The starting design was an antibody Fv modelled against the acid stress chaperone HdeA from Gammaproteobacteria. Every structure and binding outcome described here was computed rather than measured.

Target: MKKLTLALFISGFALSAQASEYPAKCKELIDLTFEAAELQPEIKAQLGMTKEEMLKVSEDAWKTMSDADKQSALAGCKAAAEQQKQVVEALKAQKK

Starting design: VH: EVQLVESGGGLVQPGKSLKLSCEASGFISYFSTTHWVRQAPGRGLESVAYIDQTGSIKKYADAVKGRFTVSRDNAKNLLFLQMNILKSEDTAMYYCARLQGRFGYWGQGTMVTVSS VL: DIQMTQSPSSLPASLGDRVTINCQASQDIGYFLNWYQQKPGKAPKLLIYYADNLGDGVPSRFSGSGSGRDSSFTISSLESEDIGSYYCQQLRSLPGTFGPGTKLEIK

Modelled complex:
């Protein structure tokens, strides 16, 4: 009884801690969006935030989100990253 | 340069609907969380709605929950505020704004007047 | 929702004065607080972000401080162009709520 209770508690903490990190898919979305901007000089010139600044702001916002909002954000990052991959591929294919 | 331009305001009767648009220039729209903020004549600033950069998170002020819906189309750099069941207390200048870290961009606003 | 208060609501001051506006949150907002200036008939302008960082192109006579529940905004030496309304906004809990504003006037 004592050993079983402790093991469940440790497992729950480990899973919760991993779920709190800023998702790799959201980092990928940032990377892809800046890659697309590098391929479009007029857009790059209009930025006003480095990739590092955008990552920092996004990580800070993530820390304030509820678990439900974190799951919604992750789903949004996954969908948007797929779209941005296609944008980057299309820009590269234009042969400038 | 970053610009936000609201449109769709006007005079409407109570109970009717309006849809506001905000056109965001450039790439920055994909990174920015966006706020709809209103200001009744002679009054202070009041948050109305929030939408995150992907549109997956939407938040509303209590006064507009169930009546207003925020949305975005990042491919077209457009943001929307659908306002249903308008009331006289919704009369205000409506701004779209990008408020994130050092980025504090506001449009010039579009006026919504709800009157019989 | 996090409620924001501001004091004073109206602030008459003389040119050259040091002006301080206070903002208080109903719960801890950390450093997630901005200050805005609004001139009559104009959109608001960002002055201070994340409690104490100066916005782009904002004169160095403006400053912000504080964290948690209590924040302040200071103009070190008032100039005539500083007339307008000033708002704090918390961005810890969305949608970010504004303080009721402070109207700054020349005596």
């Amino acid at each position: 009884m004592k050993k079983l209770t402790l093991a469940l508690f440790i497992s729950g903490f480990a899973l919760s801690a991993q779920a709190s990190e800023y998702p790799a898919k959201c980092k990928e979305l940032i990377d892809l969006t800046f890659e697309a901007a590098e391929l479009q000089p007029e857009i790059k010139a209009q930025l006003g935030m480095t990739k590092e600044e955008m990552l920092k702001v996004s990580e800070d916002a993530w820390k304030t989100m509820s678990d439900a909002d974190k799951q919604s954000a992750l789903a949004g990052c996954k969908a948007a990253a797929e779209q941005q991959k296609q944008v980057v591929e299309a820009l590269k294919a234009q042969k400038k | 340069e970053v610009q936000l331009v609201e449109s769709g305001g006007g005079l409407v009767q109570p109970g009717k609907s309006l849809k506001l648009s905000c056109e965001a220039s450039g790439f920055i729209s994909y990174f920015s969380t966006t706020h709809w903020v209103r200001q009744a004549p002679g009054r202070g600033l009041e948050s109305v709605a929030y939408i995150d950069q992907t549109g997956s998170i939407k938040k509303y002020a209590d006064a507009v929950k169930g009546r207003f819906t925020v949305s975005r189309d990042n491919a077209k750099n457009l943001l929307f505020l659908q306002m249903n069941i308008l009331k006289s207390e919704d009369t205000a200048m409506y701004y779209c704004a990008r408020l994130q870290g050092r980025f504090g961009y506001w449009g010039q606003g579009t006026m919504v007047t709800v009157s019989s | 929702d996090i409620q924001m208060t501001q004091s004073p609501s109206s602030l008459p001051a003389s040119l050259g004065d040091r002006v301080t506006i206070n903002c208080q949150a109903s719960q801890d907002i950390g450093y997630f607080l901005n200050w805005y200036q609004q001139k009559p008939g104009k959109a608001p302008k960002l002055l201070i972000y994340y409690a104490d960082n100066l916005g782009d192109g904002v004169p160095s006579r403006f400053s912000g401080s504080g964290s948690g529940r209590d924040s302040s905004f200071t103009i070190s030496s008032l100039e005539s162009e500083d007339i307008g309304s000033y708002y704090c906004q918390q961005l810890r809990s969305l949608p970010g709520t504004f303080g009721p504003g402070t109207k700054l006037e020349i005596k």

Numbering is sequential along each chain. The Fv lay across a largely helical surface. Heavy-chain Phe27 and Phe31 covered a mostly hydrophobic target patch including Thr33, Phe34, Ala37, Ile43 and Leu47. In CDR-H2, Ser56 hydrogen-bonded to the backbone of target Ser72, and Lys59 formed a salt bridge with target Asp69. CDR-H3 met the target loop at Gly48 and Met49, while light-chain Phe32 and Arg92 rested near target Thr64.

## Round 1

Heavy-chain Y30K + light-chain F32D was predicted to diminish binding sharply. Tyr30 had grazed target Thr33 and Gln84, and Phe32 had packed against target Asp60 and Thr64. No reliable pose emerged. A carboxylate beside Asp60 may have been repelled, although neither replacement was isolated.

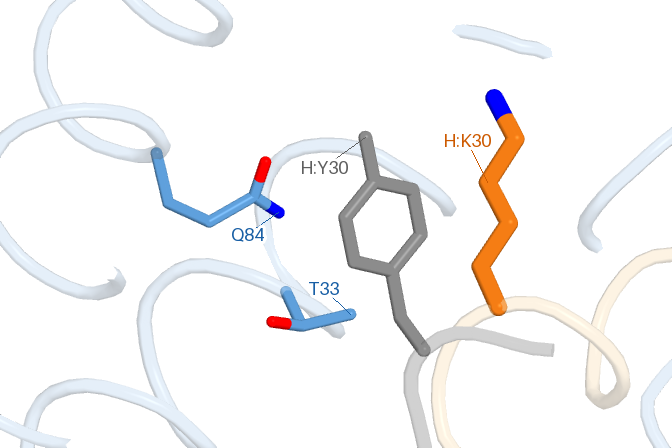
Heavy-chain Y30K overlaid on the earlier pose near target Thr33 and Gln84, with the old side chain gray, the new one orange and target residues blue. Only one of the repeated predictions is pictured each time, with dashes for its possible hydrogen bonds; the discussion ignores those that don't recur across predictions.

## Round 2

Heavy-chain G26A + T54S + Q100M + R102S was computed to be highly unfavorable. The original residues had touched target Gln46, Gly76, Val57 and Glu53, respectively. Serine could not reproduce the Arg102 salt bridge to Glu53, but without a dependable pose the cause remained open.

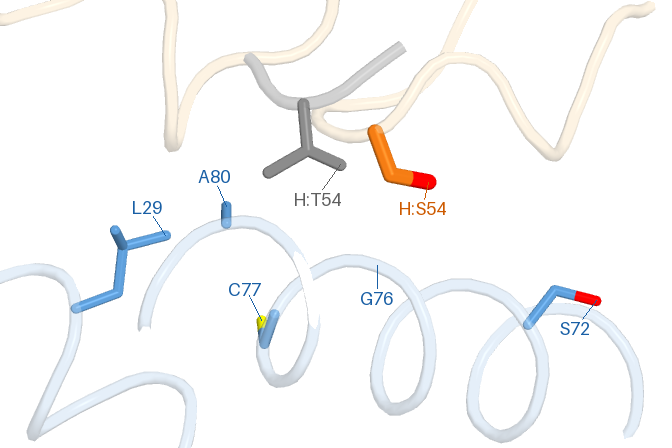
Heavy-chain T54S near target Leu29, Gly76 and Ala80.

## Round 3

With heavy-chain F27Y + R102L, predicted affinity fell steeply. The binding arrangement became uncertain. Tyrosine added a hydroxyl where Phe27 had met target Ala37, Ile43 and Leu47, and leucine removed the charge paired with target Glu53. Either could have contributed.

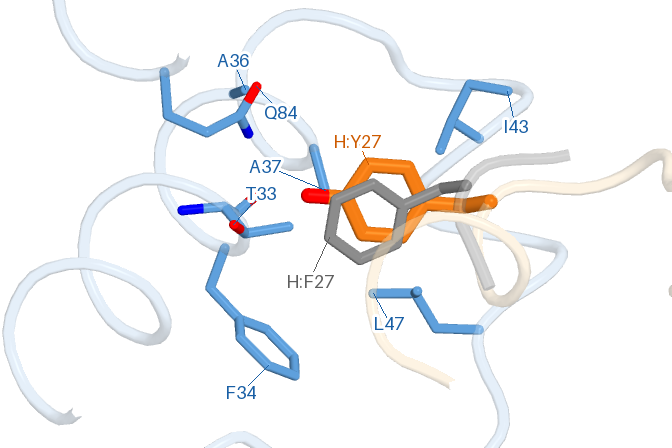
Heavy-chain F27Y overlaid on the earlier pose near target Ala37, Ile43 and Leu47.

## Round 4

Light-chain R92T greatly reduced predicted binding. Arg92 had packed against target Thr64, which the shorter threonine may have been unable to reach. That modest contact hardly explained why the whole pose became unreliable.

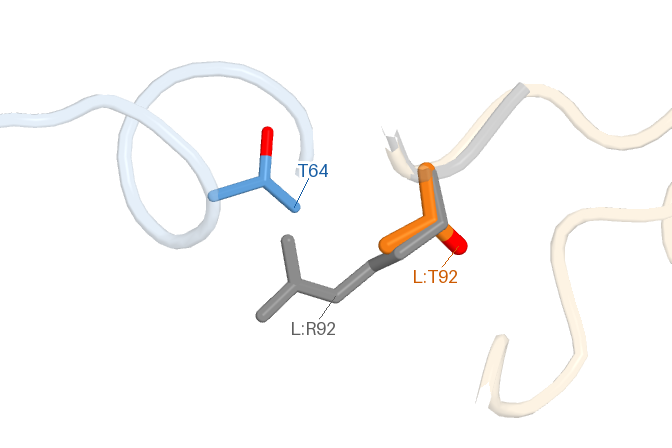
Light-chain R92T overlaid on the earlier pose beside target Thr64.

## Round 5

Heavy-chain T54S alone was computed to be unfavorable. Thr54 had sat against target Gly76, whereas serine only brushed target Leu29 and Ala80 in a different pose. Glycine leaves a shallow recess on a helix, which the threonine methyl may have filled.

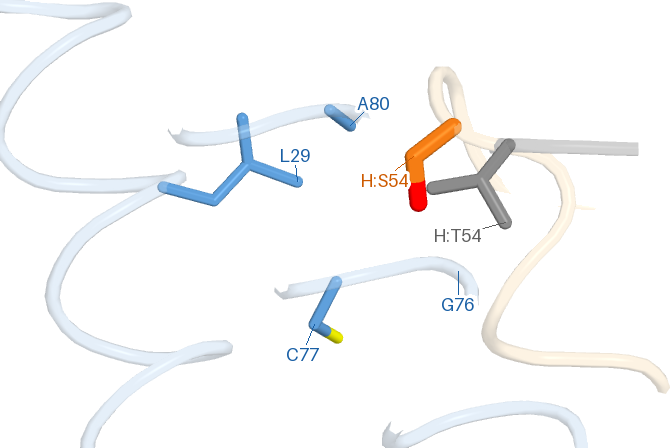
Heavy-chain T54S among target Leu29, Gly76, Cys77 and Ala80.

## Round 6

Predicted binding dropped markedly with heavy-chain Y30F + R102L. Position 30 lost its hydroxyl near target Thr33 and Gln84, and position 102 again lost the charge facing target Glu53. No trustworthy pose remained to separate the effects.

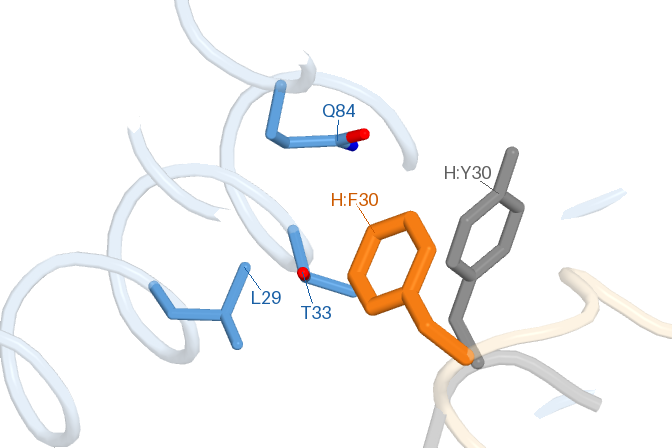
Heavy-chain Y30F near target Leu29, Thr33 and Gln84.

## Round 7

Heavy-chain Y30R + S56A + light-chain F32Y + Y50V reduced predicted binding. Arg30 remained peripheral, Ala56 could not hydrogen-bond to target Ser72, and neither new light-chain residue held a steady contact. The pose shifted, drawing heavy-chain Phe31 off target Phe34 and Met54. New contacts at target Ile43 and Gln46 apparently did not compensate.

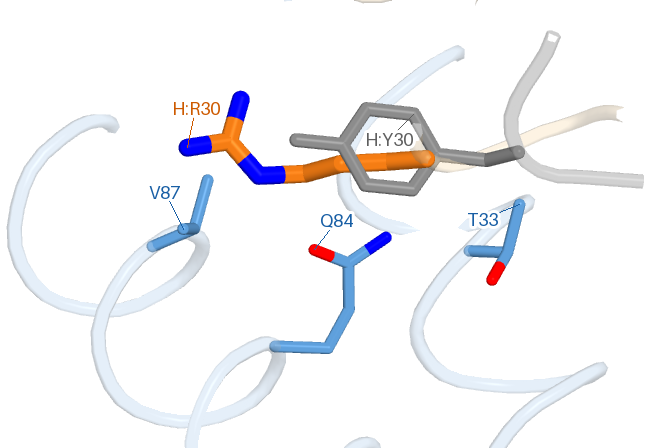
Heavy-chain Y30R near target Thr33, Gln84 and Val87.

## Round 8

Heavy-chain Q100F was predicted to boost binding. Glutamine had packed against target Val57; phenylalanine instead met target Met49, whose flexible thioether suits an aromatic ring. Light-chain Tyr31 also gained a hydrogen bond to target Lys63. This variant became the running best.

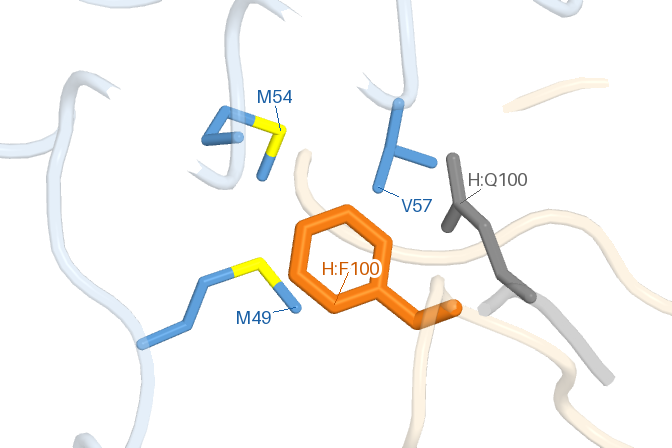
Heavy-chain Q100F near target Met49, Met54 and Val57.

## Round 9

Heavy-chain I28Y + Y30R + R102Y + light-chain F32L was computed to be strongly unfavorable. In the running best, Ile28 occupied the target's Ala37, Ile43 and Leu47 patch, while Tyr30 packed against target Leu29, Ala80 and Gln84 and hydrogen-bonded to Gln83. With Arg102 and Phe32 also replaced, several anchors changed together, and no credible pose was found.

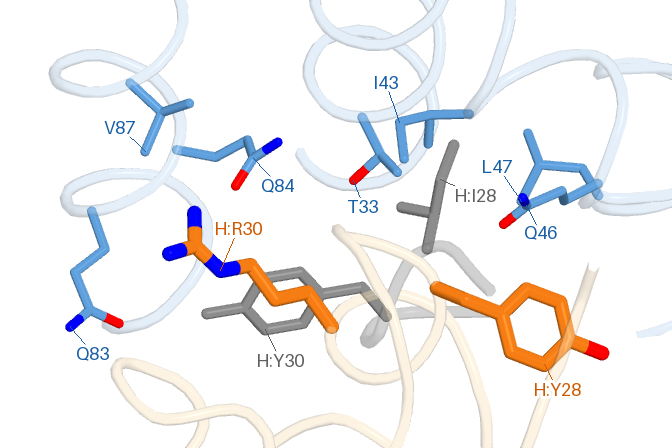
Heavy-chain I28Y + Y30R near target Ile43, Leu47, Gln83 and Gln84.

## Round 10

Predicted affinity fell with heavy-chain R102S. Arginine had hydrogen-bonded to the target Gly48 backbone and paired with target Glu53. Serine, short and uncharged, made no lasting contact, suggesting that reach and charge mattered here. The light-chain Tyr31 bond to target Lys63 also disappeared.

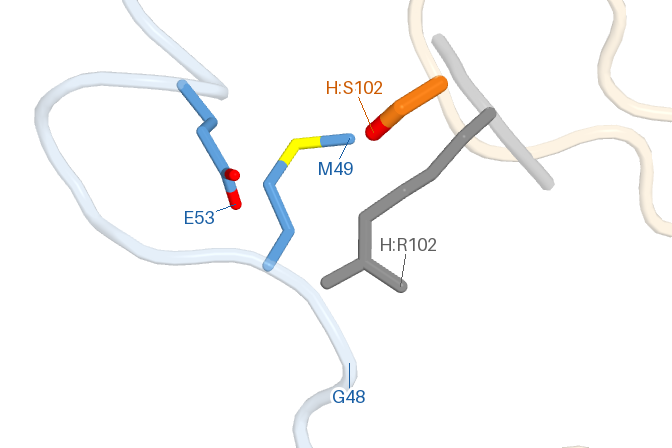
Heavy-chain R102S near target Gly48, Met49 and Glu53.

## Round 11

Heavy-chain F27S was predicted to diminish binding severely. Phe27 by now only skimmed target Gln46, while serine packed against target Ile43, and light-chain Tyr31 lost its bond to target Lys63. These changes poorly explained so large a loss; the ring may have supported the shape of CDR-H1.

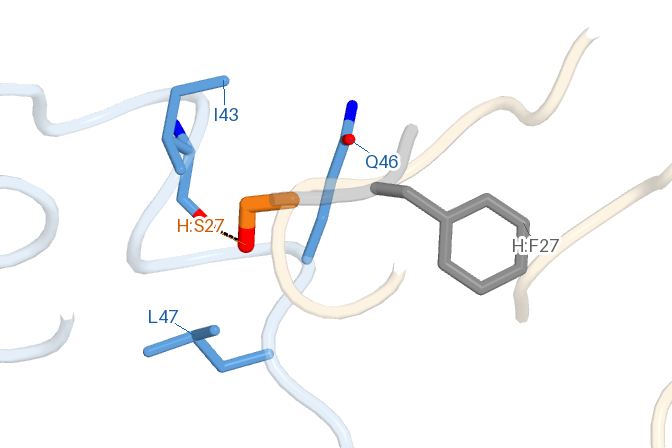
Heavy-chain F27S near target Ile43, Gln46 and Leu47.

## Round 12

With heavy-chain T34S + F100N + F103K + light-chain Y50V, predicted binding was improved. The pose shifted. Lys103 lay along target Gln46, Leu47 and Gly48, where phenylalanine had covered Gly48 and Met49, and Asn100 traded Met49 packing for light contact along that loop. Polar side chains may suit its exposed backbone. Ser34 made no steady contact, and Val50 gave up the tyrosine's packing on target Asp60.

Heavy-chain Val2, Phe31 and Thr54 gained packing on target Gln46, Ala37 and Ala80, respectively, while the Ser56 hydrogen bond and Arg102 salt bridge were lost. No single replacement could be credited, and all were carried forward.

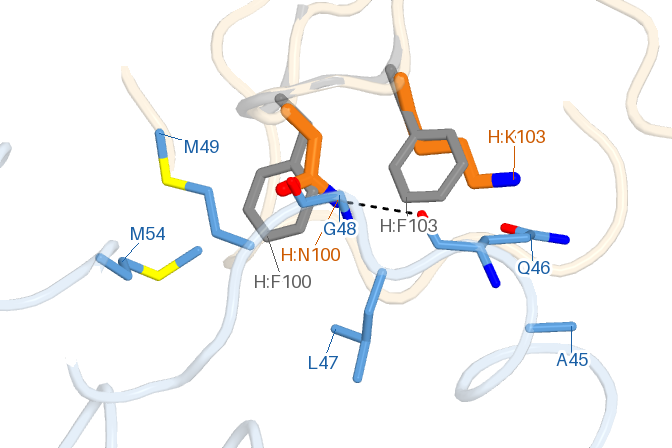
Heavy-chain F103K + F100N along target Gln46 to Met49, with the old binder overlaid on the new pose.

## Round 13

Predicted affinity rose with heavy-chain D52N + light-chain N53K. Neither position touched the target steadily before or after, but heavy-chain Ser56 regained its bond to target Ser72. Both replacements made the Fv more positive, which may have suited a surface bearing Glu53, Asp60 and Asp69. The pair entered the running best.

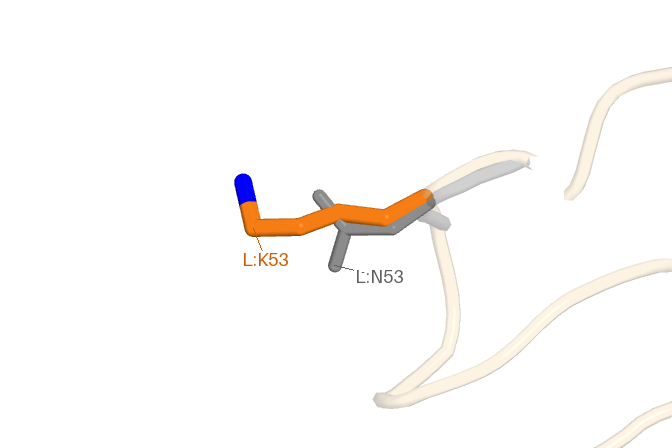
Light-chain N53K, with no target residue close enough to be drawn.

## Round 14

Light-chain Y31F greatly reduced predicted binding. Tyr31 had hydrogen-bonded to and packed against target Asp60; phenylalanine did neither. Light-chain Phe32 also left Asp60, and the heavy-chain Ser56 bond broke. The hydroxyl therefore appeared to anchor this edge of the interface.

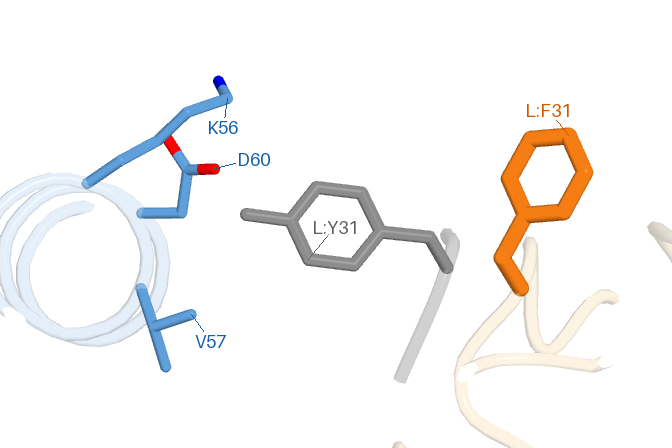
Light-chain Y31F near target Lys56, Val57 and Asp60.

## Round 15

Heavy-chain F27L + S56K + N100S + light-chain F32L was computed to be very unfavorable. Leu27 stayed marginal, and Lys56 exchanged the target Ser72 hydrogen bond for packing. Ser100 lacked the bonds that Asn100 now made to the target Gln46 and Gly48 backbone, while Leu32 lost contact with target Asp60 and Ala61. These losses probably accumulated.

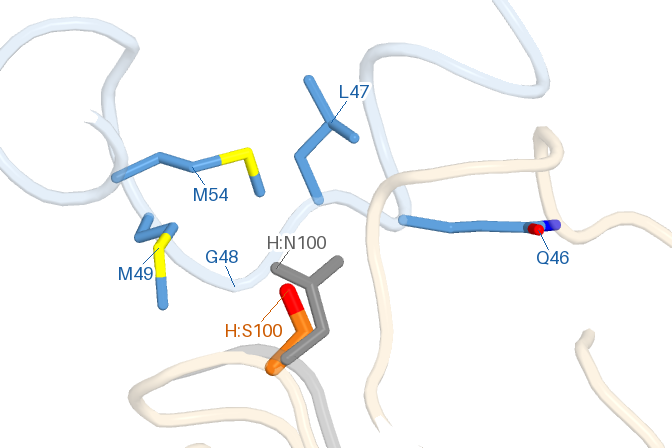
Heavy-chain N100S beside target Gln46, Gly48 and Met49.

## Round 16

Heavy-chain I28N left predicted binding essentially unchanged. Isoleucine's packing against target Ala37 and Ile43 gave way to glancing contacts, and heavy-chain Tyr30 left target Leu29. That packing seemed dispensable in this pose, though the running best retained Ile28.

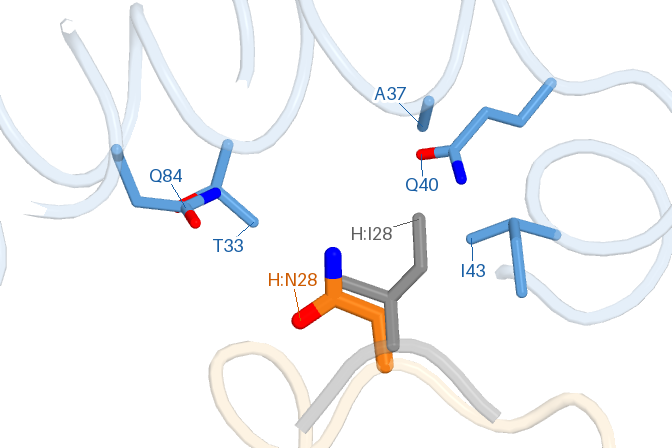
Heavy-chain I28N near target Thr33, Ala37 and Ile43.

## Round 17

Predicted affinity fell sharply with heavy-chain I28T + S56N + N100Q + G101F. Thr28 only brushed target Ile43, and Asn56 preserved the target Ser72 bond. Phe101 added packing on target Met49, Glu53, Met54 and Val57, but Gln100 lost the bond to target Gly48, and Arg102 its bond to target Leu47. Extra bulk may have disturbed the fit of CDR-H3.

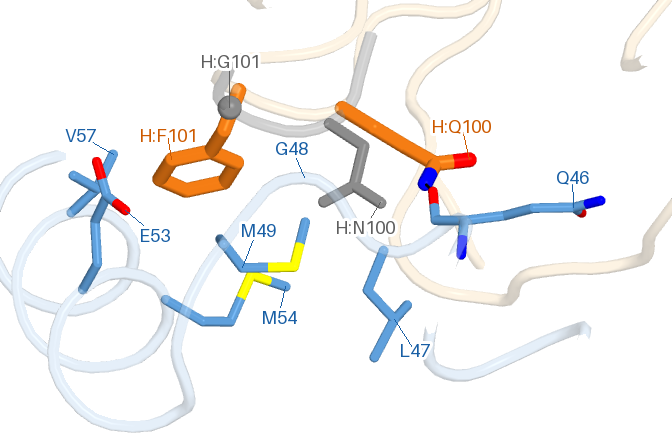
Heavy-chain N100Q + G101F near target Gly48, Met49, Met54 and Val57.

## What the predictions favor

The best design came from round 13 and carried heavy-chain T34S + D52N + Q100N + F103K and light-chain Y50V + N53K. Its predicted binding was greatly improved over the start, with a confidently modelled interface.

Final design: VH: EVQLVESGGGLVQPGKSLKLSCEASGFISYFSTSHWVRQAPGRGLESVAYINQTGSIKKYADAVKGRFTVSRDNAKNLLFLQMNILKSEDTAMYYCARLNGRKGYWGQGTMVTVSS VL: DIQMTQSPSSLPASLGDRVTINCQASQDIGYFLNWYQQKPGKAPKLLIYVADKLGDGVPSRFSGSGSGRDSSFTISSLESEDIGSYYCQQLRSLPGTFGPGTKLEIK

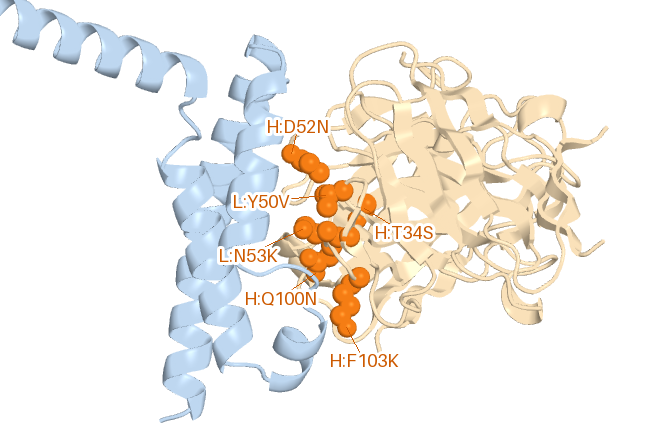
The final complex, with the target pale blue, the binder pale orange and side chains differing from the start as orange spheres.

The predictions favored aromatic heavy-chain residues on the target's helices: Phe31 on the patch around Phe34, Ala37 and Met54, and Tyr30 bonding to Gln83. The target's Gln46 to Gly48 stretch suited polar partners, with heavy-chain Asn100 and Arg102 bonding to its backbone and Lys103 alongside, although phenylalanine at 100 had helped in an earlier pose. Heavy-chain Thr54 fitted against target Gly76, Ser56 bonded to Ser72, and Lys59 paired with Asp69. Target Asp60 favored the hydroxyl of light-chain Tyr31, with Phe32 packed beside it.

Isolated replacements argued against removing that hydroxyl or shortening heavy-chain Phe27, Thr54 or Arg102, or light-chain Arg92. Combined replacements suggested, less firmly, keeping heavy-chain Gly101 small and avoiding negative charge near target Asp60. Heavy-chain position 28 tolerated a polar residue, and added packing did not by itself improve predicted binding.